Review of an antibody Fv against a Methanomicrobiales plasmid stabilization system protein

The starting design is an antibody Fv that sits across a largely helical face of a plasmid stabilization system protein from Methanomicrobiales.

Target sequence: MKPFDIVIIPPAERDLARLDPPSAQRIQKALADLAHEENPYRFLKRLEGNHTPPFFSLRVGKYRAILKIHNERLIIIVIEVGPRRTVYRTF

Starting design: VH: QVQLVQSGAEVKKPGASVKLSCKASGYTSTFYYTHWVRQAPGQSLEWLGWIVLLNGQIQYSQKFQDRVTITRDTSARTSYMELSSLRSGDTAVYFCARLNFIFLSGSADYWGKGTLVTVSS VL: DIQMTQSPDSLAVSLGERATINCKSSQSLHDDDSNTDLLAWYQQKPGQPPKVLIYWGDRRASGVPDRFSASGSGTDFTLTISSLQAADVAVYYCHQSRTNSYTFGQGTKVEIK

Co-folded model of the target and the binder:
């Protein structure tokens, strides 16, 4: 129907806040584009784990946004560098 | 809502330095980076640099890098900009801003009201 | 640093007529990671800080009237005011955020003829 709502939870907001402004802008643009997609799942890699709903990643250059999709919201959980991180922030 | 509160007007003599402040208030989540932009009377906008308040990462304008120092106090949500070796051409309004930061409801550029610095003998 | 050159420096347009402002960058503003031209347009009225009108090349900011539109890609960009109103008298700036060193164009003053 309408674009998905974007919800950035506090850990992800802090992740964005510590990035250089150009990188933060690029990530924001990628999330905005994803929110306007008819099927956002096409652009996401499903992550392994027992999360309900499942977690996905969106690649933006050297960064990735970890998110879940629930009730037409894109819920952004963490923003990290590269495909692997051994530590997530708390939920 | 986010508000960028800047320090008051300054009058300086040539050769002096000025240090201006910009405090983010009213925003309960992280507002952790600041751009500095100046504008001489009747002239164009000039970008001076940005700083990430959380970790201190900085980028300076190539034109100003020898005279501008940008610092921060993360706990106070405050950025400082110091311009040294002032000359009359430095008379301008100095803005702090958060540029190109957009959440949820569209563009969310935030600008301070600006601080007038007058350099005269 | 990327140089941003606007044309014209000033522009006089009759009420209700079209105003067109051009901006040229010394390097491409296209960003492959975001598939976006990282170009914005700002409006500044006397005694006020600038206000963003257009970001990401052509995306109109919230609350900006439909008469403002933008086009272009790479190094050549255009801001159009389709029907000039008195409230549109201002200085307009293009701005690039493609690199770590942000830059503004020199500005275009728009007046009523």
């Amino acid at each position: 129907m309408k674009p998905f709502d974007i919800v950035i939870i506090p850990p992800a907001e802090r992740d964005l806040a510590r990035l250089d402004p150009p990188s933060a802008q690029r990530i924001q643009k990628a999330l905005a584009d994803l929110a306007h997609e008819e099927n956002p799942y096409r652009f996401l890699k499903r992550l392994e784990g027992n999360h309900t709903p499942p977690f996905f990643s969106l690649r933006v250059g050297k960064y990735r946004a970890i998110l879940k999709i629930h009730n037409e919201r894109l819920i952004i959980i963490v923003i990290e560098v590269g495909p692997r991180r051994t530590v997530y922030r708390t939920f | 809502q986010v508000q960028l509160v800047q320090s008051g007007a300054e009058v300086k003599k040539p050769g002096a330095s000025v240090k201006l402040s910009c405090k983010a208030s009213g925003y309960t989540s992280t507002f952790y980076y600041t751009h500095w932009v100046r504008q001489a009377p009747g002239q164009s906008l000039e970008w001076l640099g940005w700083i990430v308040l959380l970790n201190g990462q900085i980028q300076y304008s190539q034109k100003f890098q020898d005279r501008v120092t940008i610092t921060r106090d993360t706990s106070a949500r405050t950025s400082y900009m110091e311009l040294s070796s002032l000359r009359s051409g430095d008379t301008a309004v100095y803005f702090c801003a958060r540029l190109n930061f957009i959440f949820l409801s569209g563009s969310a550029d935030y600008w301070g009201k600006g601080t007038l610095v007058t350099v005269s003998s | 640093d990327i140089q941003m050159t606007q044309s014209p420096d000033s522009l006089a347009v009759s009420l209700g007529e079209r105003a067109t402002i051009n901006c040229k960058s010394s390097q491409s503003l296209h960003d492959d990671d975001s598939n976006t031209d990282l170009l914005a347009w700002y409006q500044q009225k006397p005694g006020q800080p600038p206000k963003v009108l257009i970001y990401w090349g052509d995306r109109r900011a919230s609350g900006v009237p439909d008469r403002f539109s933008a086009s272009g890609s790479g190094t050549d960009f255009t801001l159009t005011i389709s029907s000039l109103q008195a409230a549109d008298v201002a200085v307009y700036y293009c701005h690039q955020s493609r690199t770590n060193s942000y830059t503004f164009g020199q500005g275009t003053k728009v007046e009523i003829k």

All structures here are modelled, and every effect on binding is computed from them rather than measured. H: and L: mark the binder's heavy and light chains, unprefixed residues belong to the target, and numbering is sequential along each chain.

The heavy chain gathers H:Tyr33, H:His35 and H:Trp50 around target Pro21, while CDR-H2 lies against Arg18 and CDR-H3 reaches Ile8, Gln25 and Gln28. In the light chain, L:Trp56 covers Gln25, Gln28, Lys29 and Ala32, and salt bridges join L:Asp31 to Arg26 and L:Arg59 to Asp33. Each design is compared with the parent sequence, the best so far, which changes only where stated.

Design 1. In this binder, H:p.Val52Asp is predicted to reduce binding sharply. The CDR-H2 valine rests against target Arg18, whereas the variant cannot be placed reliably. Aspartate might seem a natural partner for arginine, but the cost of partly burying a carboxylate may outweigh that attraction.

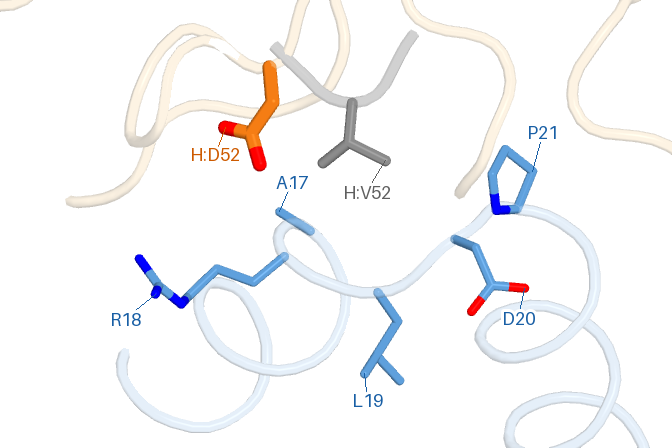
H:p.Val52Asp is shown with the old side chain in gray, the new one in orange and target Ala17 through Pro21 in blue. Here and below, any dashes link polar atoms that lie close in one sampled model; only those that persist from model to model count as bonds in the text.

Design 2. H:p.Trp50Asn makes predicted binding much weaker. The CDR-H2 tryptophan lies against target Asp20 and Pro21, and no dependable pose emerges with asparagine. A small amide probably cannot replace the broad aromatic face offered to the proline ring.

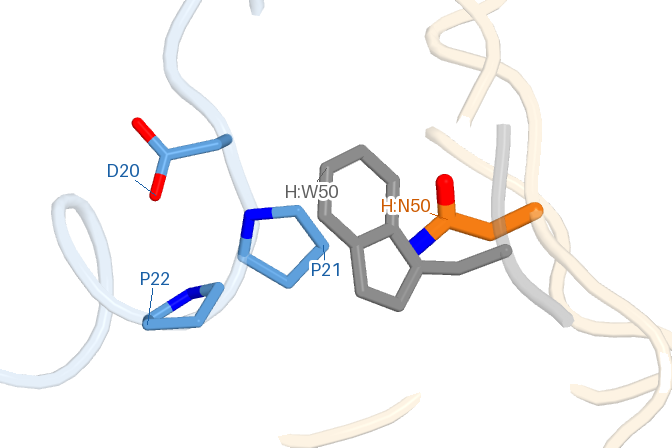
H:p.Trp50Asn is shown beside target Asp20, Pro21 and Pro22.

Design 3. Modelled binding after L:p.Asp33Gln is on par with that of the parent sequence. This CDR-L1 position trades contact with target Gly61 for contact with Arg26. Gains and losses elsewhere may balance: H:Phe31 reaches Arg14, for example, while H:Ser29 loses its hydrogen bond to Glu13.

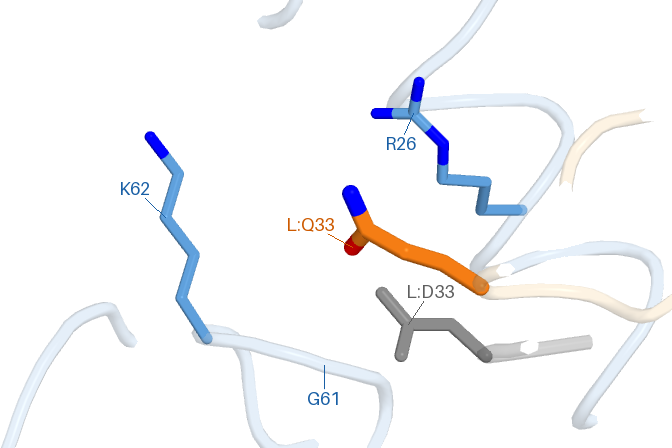
L:p.Asp33Gln is shown with target Arg26, Gly61 and Lys62.

Design 4. The expected outcome of H:p.Tyr32Arg is a loss of binding. The CDR-H1 tyrosine sits against target Ala17, which arginine only grazes. A flexible, charged side chain seems a poorer cover for this small nonpolar spot than a ring.

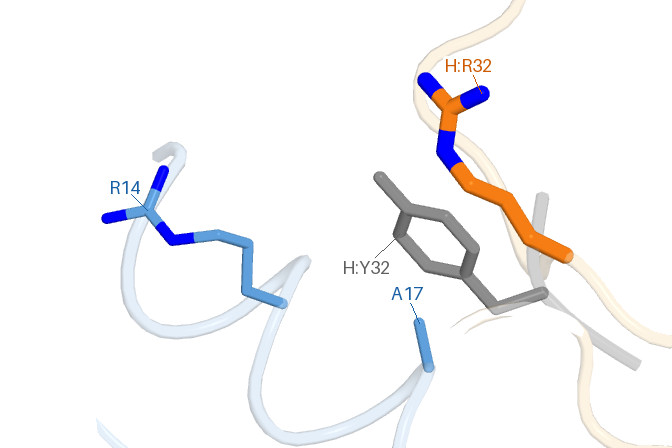
H:p.Tyr32Arg is shown near target Arg14 and Ala17.

Design 5. Variant L:p.Leu38Phe gives a predicted affinity gain and becomes the parent sequence. In CDR-L1, phenylalanine keeps leucine's contacts with target Gln25 and Arg26 and adds Pro22, suggesting that the ring fills the space better. The heavy chain also adjusts: H:Asn55 bonds to the Ala17 backbone, H:Gln57 meets Arg18 and H:Phe31 meets Glu13, while H:Ser29, H:Tyr32 and H:His35 lose contacts.

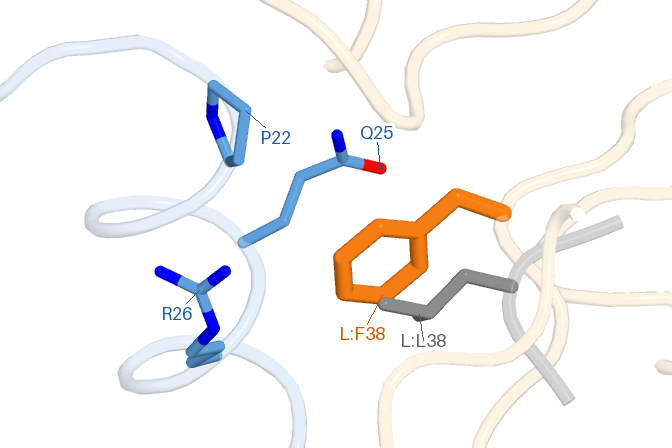
L:p.Leu38Phe is shown with target Pro22, Gln25 and Arg26.

Design 6. In this binder, H:p.Tyr33Ile greatly reduces computed binding. The CDR-H1 tyrosine touches target Pro21 and hydrogen-bonds to the Leu19 backbone. Isoleucine keeps only the proline contact, and the heavy-chain contacts gained in design 5 disappear. Nonpolar packing alone appears insufficient here.

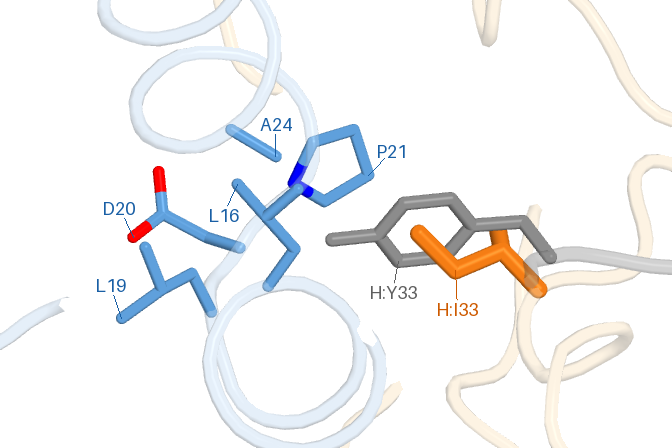
H:p.Tyr33Ile is shown among target Leu19, Asp20, Pro21 and Ala24.

Design 7. H:p.Tyr33Glu + L:p.Arg59Lys + L:p.Thr99Ile makes predicted binding weaker. Glutamate stays against target Pro21 but loses the Leu19 backbone bond. Lysine in CDR-L2 gives up the salt bridge to Asp33, along with a close approach to the like-charged Lys29. Either residue at L:99 only brushes Pro22. The two lost polar links are plausible causes, but their effects cannot be separated.

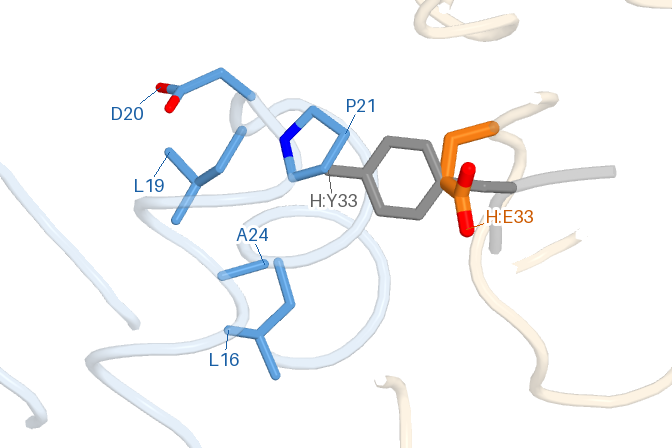
H:p.Tyr33Glu is shown among target Leu19, Asp20, Pro21 and Ala24.

Design 8. Modelled binding after L:p.Arg98Tyr is worse than that of the parent sequence. The substitution removes a CDR-L3 positive charge near target Arg26 and adds a backbone hydrogen bond to it, so the local contacts do not explain the result. Heavy-chain rearrangement may matter: the contacts gained there in design 5 give way to others at Arg18 and Asp20.

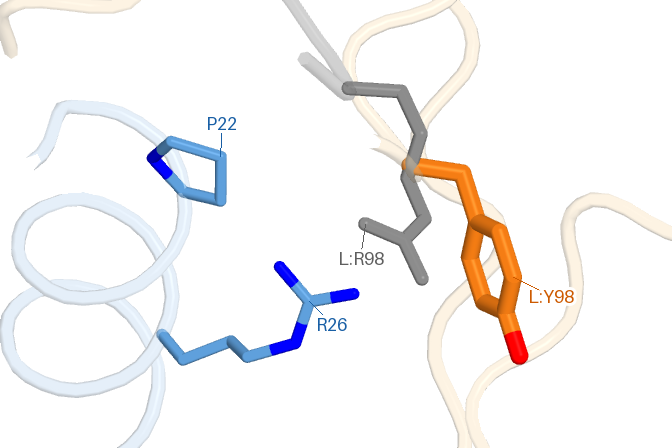
L:p.Arg98Tyr is shown beside target Pro22 and Arg26.

Design 9. Variant H:p.Phe103Arg + L:p.Phe38Ser + L:p.Asn100Arg gives a large predicted affinity loss. In the parent sequence, H:Phe103 covers target Ile8, Leu16, Gln28 and Leu31, L:Phe38 spans Pro22, Gln25 and Arg26, and L:Asn100 skims Asp20 through Pro22. The variant has no trustworthy pose. Removing two rings while adding two charges may be too disruptive, though no single substitution can be blamed.

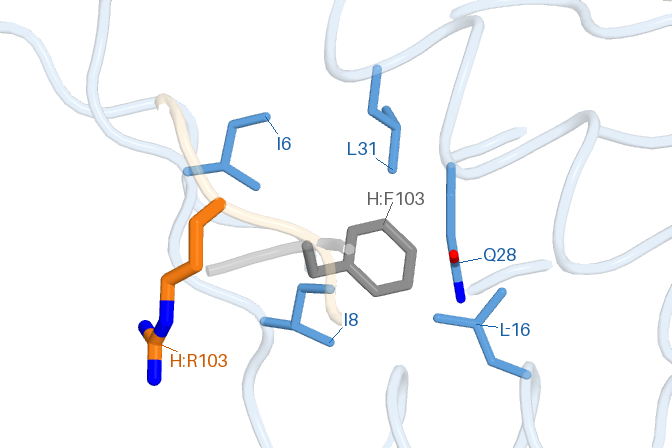
H:p.Phe103Arg is shown with target Ile6, Ile8, Leu16, Gln28 and Leu31.

Design 10. In this binder, H:p.Tyr33Arg does not appreciably alter predicted binding. Arginine preserves both the target Leu19 backbone bond and the Pro21 contact, suggesting that a long hydrogen-bond donor can stand in for tyrosine. Elsewhere, a bond to Glu13 forms while bonds to Ala17 and Gln28 lapse.

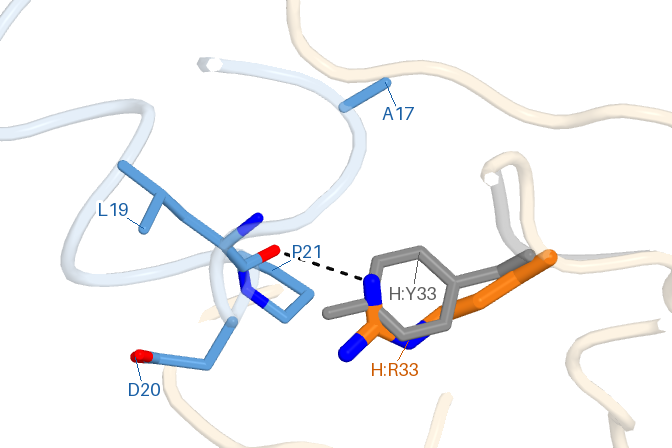
H:p.Tyr33Arg is shown near target Ala17, Leu19 and Pro21, with the old binder laid onto the new pose.

Design 11. H:p.Val52Leu makes computed binding weaker. Leucine settles against target Ala17, which valine hardly reaches, but H:Gln57 loses contact with Arg18. The extra bulk may displace the rest of CDR-H2.

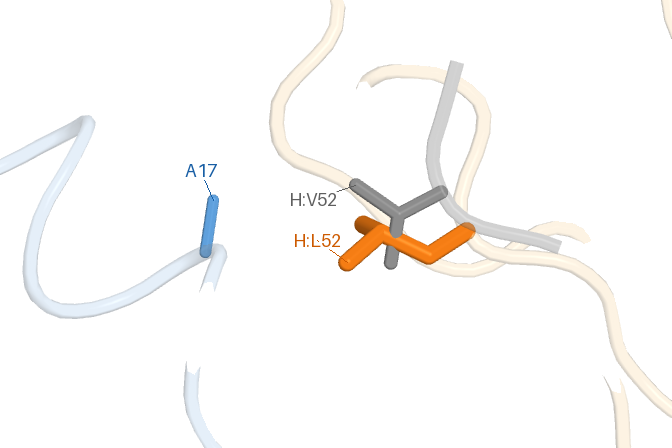
H:p.Val52Leu is shown beside target Ala17.

Design 12. Expected binding after H:p.Phe103Glu is on par with that of the parent sequence. Glutamate keeps none of the ring's contacts with target Ile8, Leu16, Gln28 and Leu31, and CDR-H3 also loses backbone bonds to Gln28. The contacts do not explain this tolerance, which suggests that the ring contributes less than its packing implies.

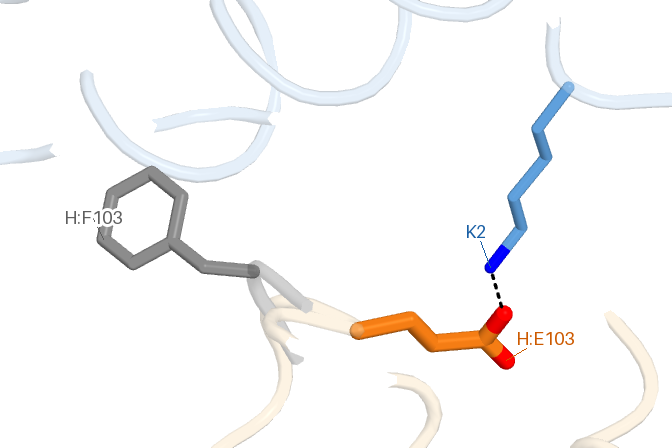
H:p.Phe103Glu is shown with target Lys2, with the old binder laid onto the new pose.

Design 13. The predicted outcome of H:p.Phe31Met + H:p.Tyr33Arg + L:p.Asp31Trp is a large loss of binding. The original residues respectively touch target Glu13, hold Leu19 and Pro21, and form a salt bridge with Arg26. The variant finds no convincing placement. Since H:Arg33 is tolerated alone, suspicion falls on the lost salt bridge, the lost H:Phe31 ring or the combination.

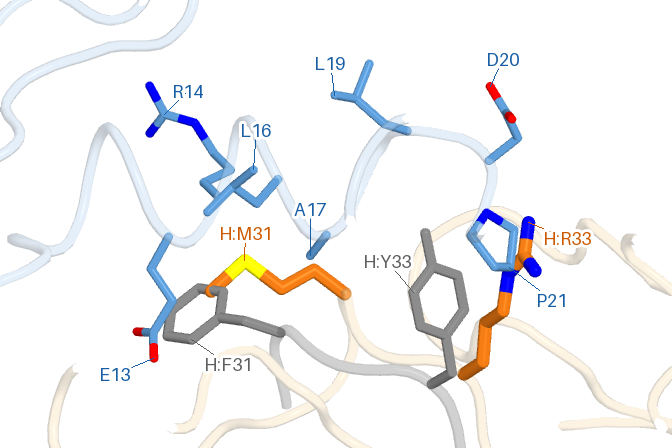
H:p.Phe31Met + H:p.Tyr33Arg is shown with target Glu13, Ala17, Leu19 and Pro21.

Design 14. Variant L:p.Ser97Arg gives a predicted affinity loss. The CDR-L3 serine makes both backbone and side-chain hydrogen bonds with target Gln25, and arginine retains only the former. Heavy-chain contacts with Ala17, Arg18 and Leu31 also go, perhaps because the larger residue shifts the binder.

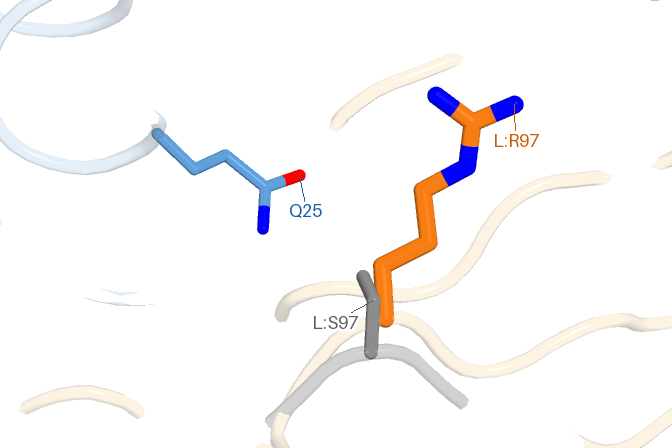
L:p.Ser97Arg is shown beside target Gln25.

Design 15. In this binder, H:p.Gln57Arg boosts predicted binding and is carried into the parent sequence. Arginine in CDR-H2 keeps glutamine's contact with target Arg18 and adds hydrogen bonds to the Ala17 and Leu19 backbone. Carbonyls exposed at the end of a helix suit a guanidinium group, which may outweigh the nearby positive charge.

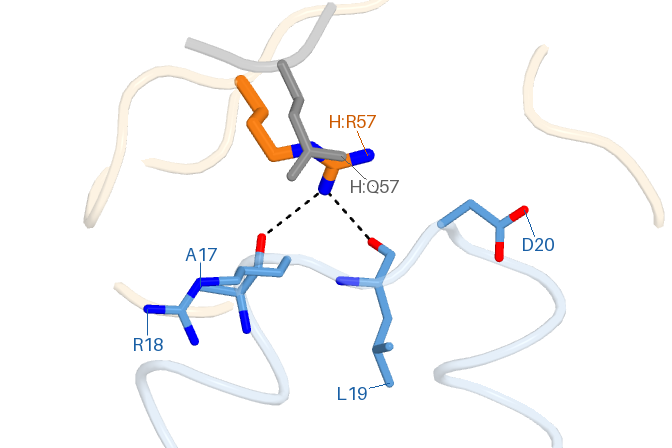
H:p.Gln57Arg is shown with target Ala17 through Asp20.

Design 16. H:p.Tyr32Trp + L:p.Asn100His + L:p.Tyr102Ile makes modelled binding stronger, and all three enter the parent sequence. H:Tyr32 by now hydrogen-bonds to target Gln28; tryptophan gives up that bond but lies across both Ala24 and Gln28. In CDR-L3, histidine stays against Asp20 and gains a hydrogen bond to it while leaving Pro21, and isoleucine drops tyrosine's Pro21 contact. L:Trp56 also bonds to Gln25. Broader packing or the new bonds could account for the gain, but no substitution is isolated.

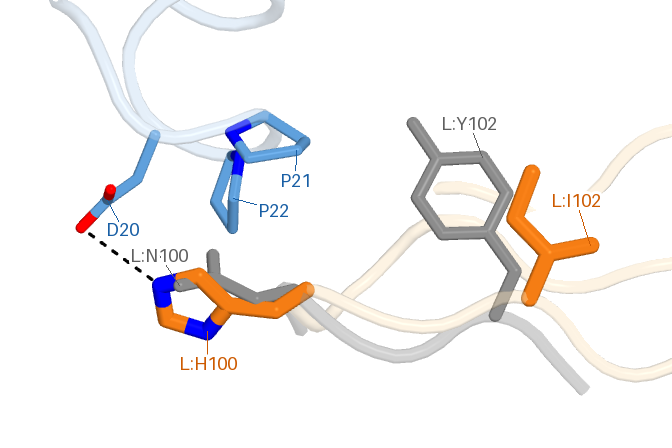
L:p.Asn100His + L:p.Tyr102Ile is shown with target Asp20, Pro21 and Pro22.

Design 17. Predicted binding after H:p.Tyr33His is far worse than that of the parent sequence. Tyrosine now bonds to the backbone of target Leu19 and Asp20 and touches Pro21 and Ala24. Histidine holds only Leu19 and Pro21, probably for lack of reach, and a new bond from H:Arg57 to the Arg18 backbone does not compensate.

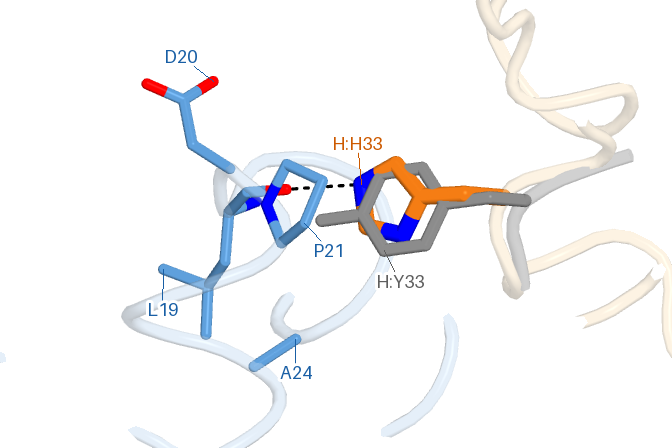
H:p.Tyr33His is shown among target Leu19, Asp20, Pro21 and Ala24.

Design 18. The computed outcome of H:p.Asn55Tyr + L:p.Ser34Ile + L:p.Phe38Val is a large loss of binding. In the parent sequence, H:Asn55 bonds to the target Ala17 backbone, L:Ser34 touches Arg26 and L:Phe38 rests on Gln25. The variant cannot be positioned with confidence. Crowding at the first two sites and a gap at the third are all possible causes.

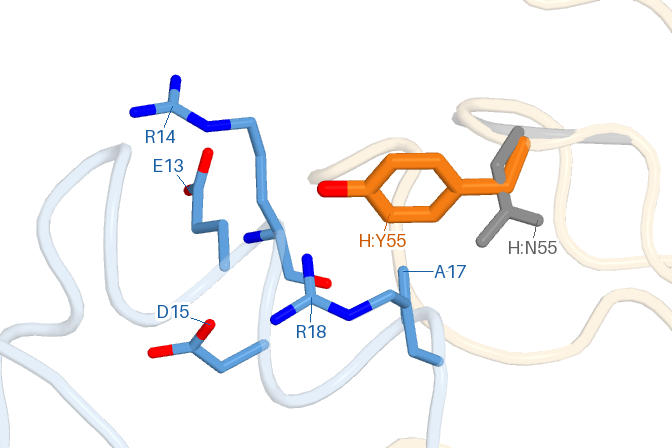
H:p.Asn55Tyr is shown near target Arg14, Ala17 and Arg18, with the variant laid onto the earlier design's pose.

The best overall is design 16, which has a confidently modelled interface and is predicted to bind far better than the start. It carries H:p.Tyr32Trp + H:p.Gln57Arg + L:p.Leu38Phe + L:p.Asn100His + L:p.Tyr102Ile.

Final design: VH: QVQLVQSGAEVKKPGASVKLSCKASGYTSTFWYTHWVRQAPGQSLEWLGWIVLLNGRIQYSQKFQDRVTITRDTSARTSYMELSSLRSGDTAVYFCARLNFIFLSGSADYWGKGTLVTVSS VL: DIQMTQSPDSLAVSLGERATINCKSSQSLHDDDSNTDFLAWYQQKPGQPPKVLIYWGDRRASGVPDRFSASGSGTDFTLTISSLQAADVAVYYCHQSRTHSITFGQGTKVEIK

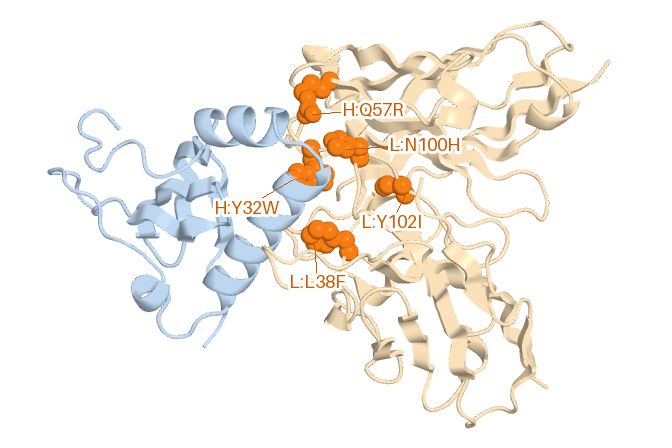
The whole final complex is shown with the target in pale blue, the binder in pale orange and side chains that differ from the start as orange spheres.

Around target Ala17 through Pro21, the predictions favor long hydrogen-bond donors that reach the backbone, as H:Tyr33 and H:Arg57 do, supported by a broad aromatic at H:50 and a compact nonpolar residue at H:52. Along the Pro21 to Asp33 helix, they favor rings at L:38 and H:32, a small polar residue at L:97 for Gln25, and arginine over tyrosine at L:98. L:Trp56, L:His100 and the salt bridges from L:Asp31 and L:Arg59 complete the modelled interface, though none is tested alone.

The predictions argue against shorter side chains at H:33, a small amide at H:50, aspartate or extra bulk at H:52, and arginine at H:32 or L:97. L:33 and H:103 each tolerate the one substitution tried alone there, so they appear to offer more freedom than the positions facing the Ala17 to Pro21 turn and Gln25.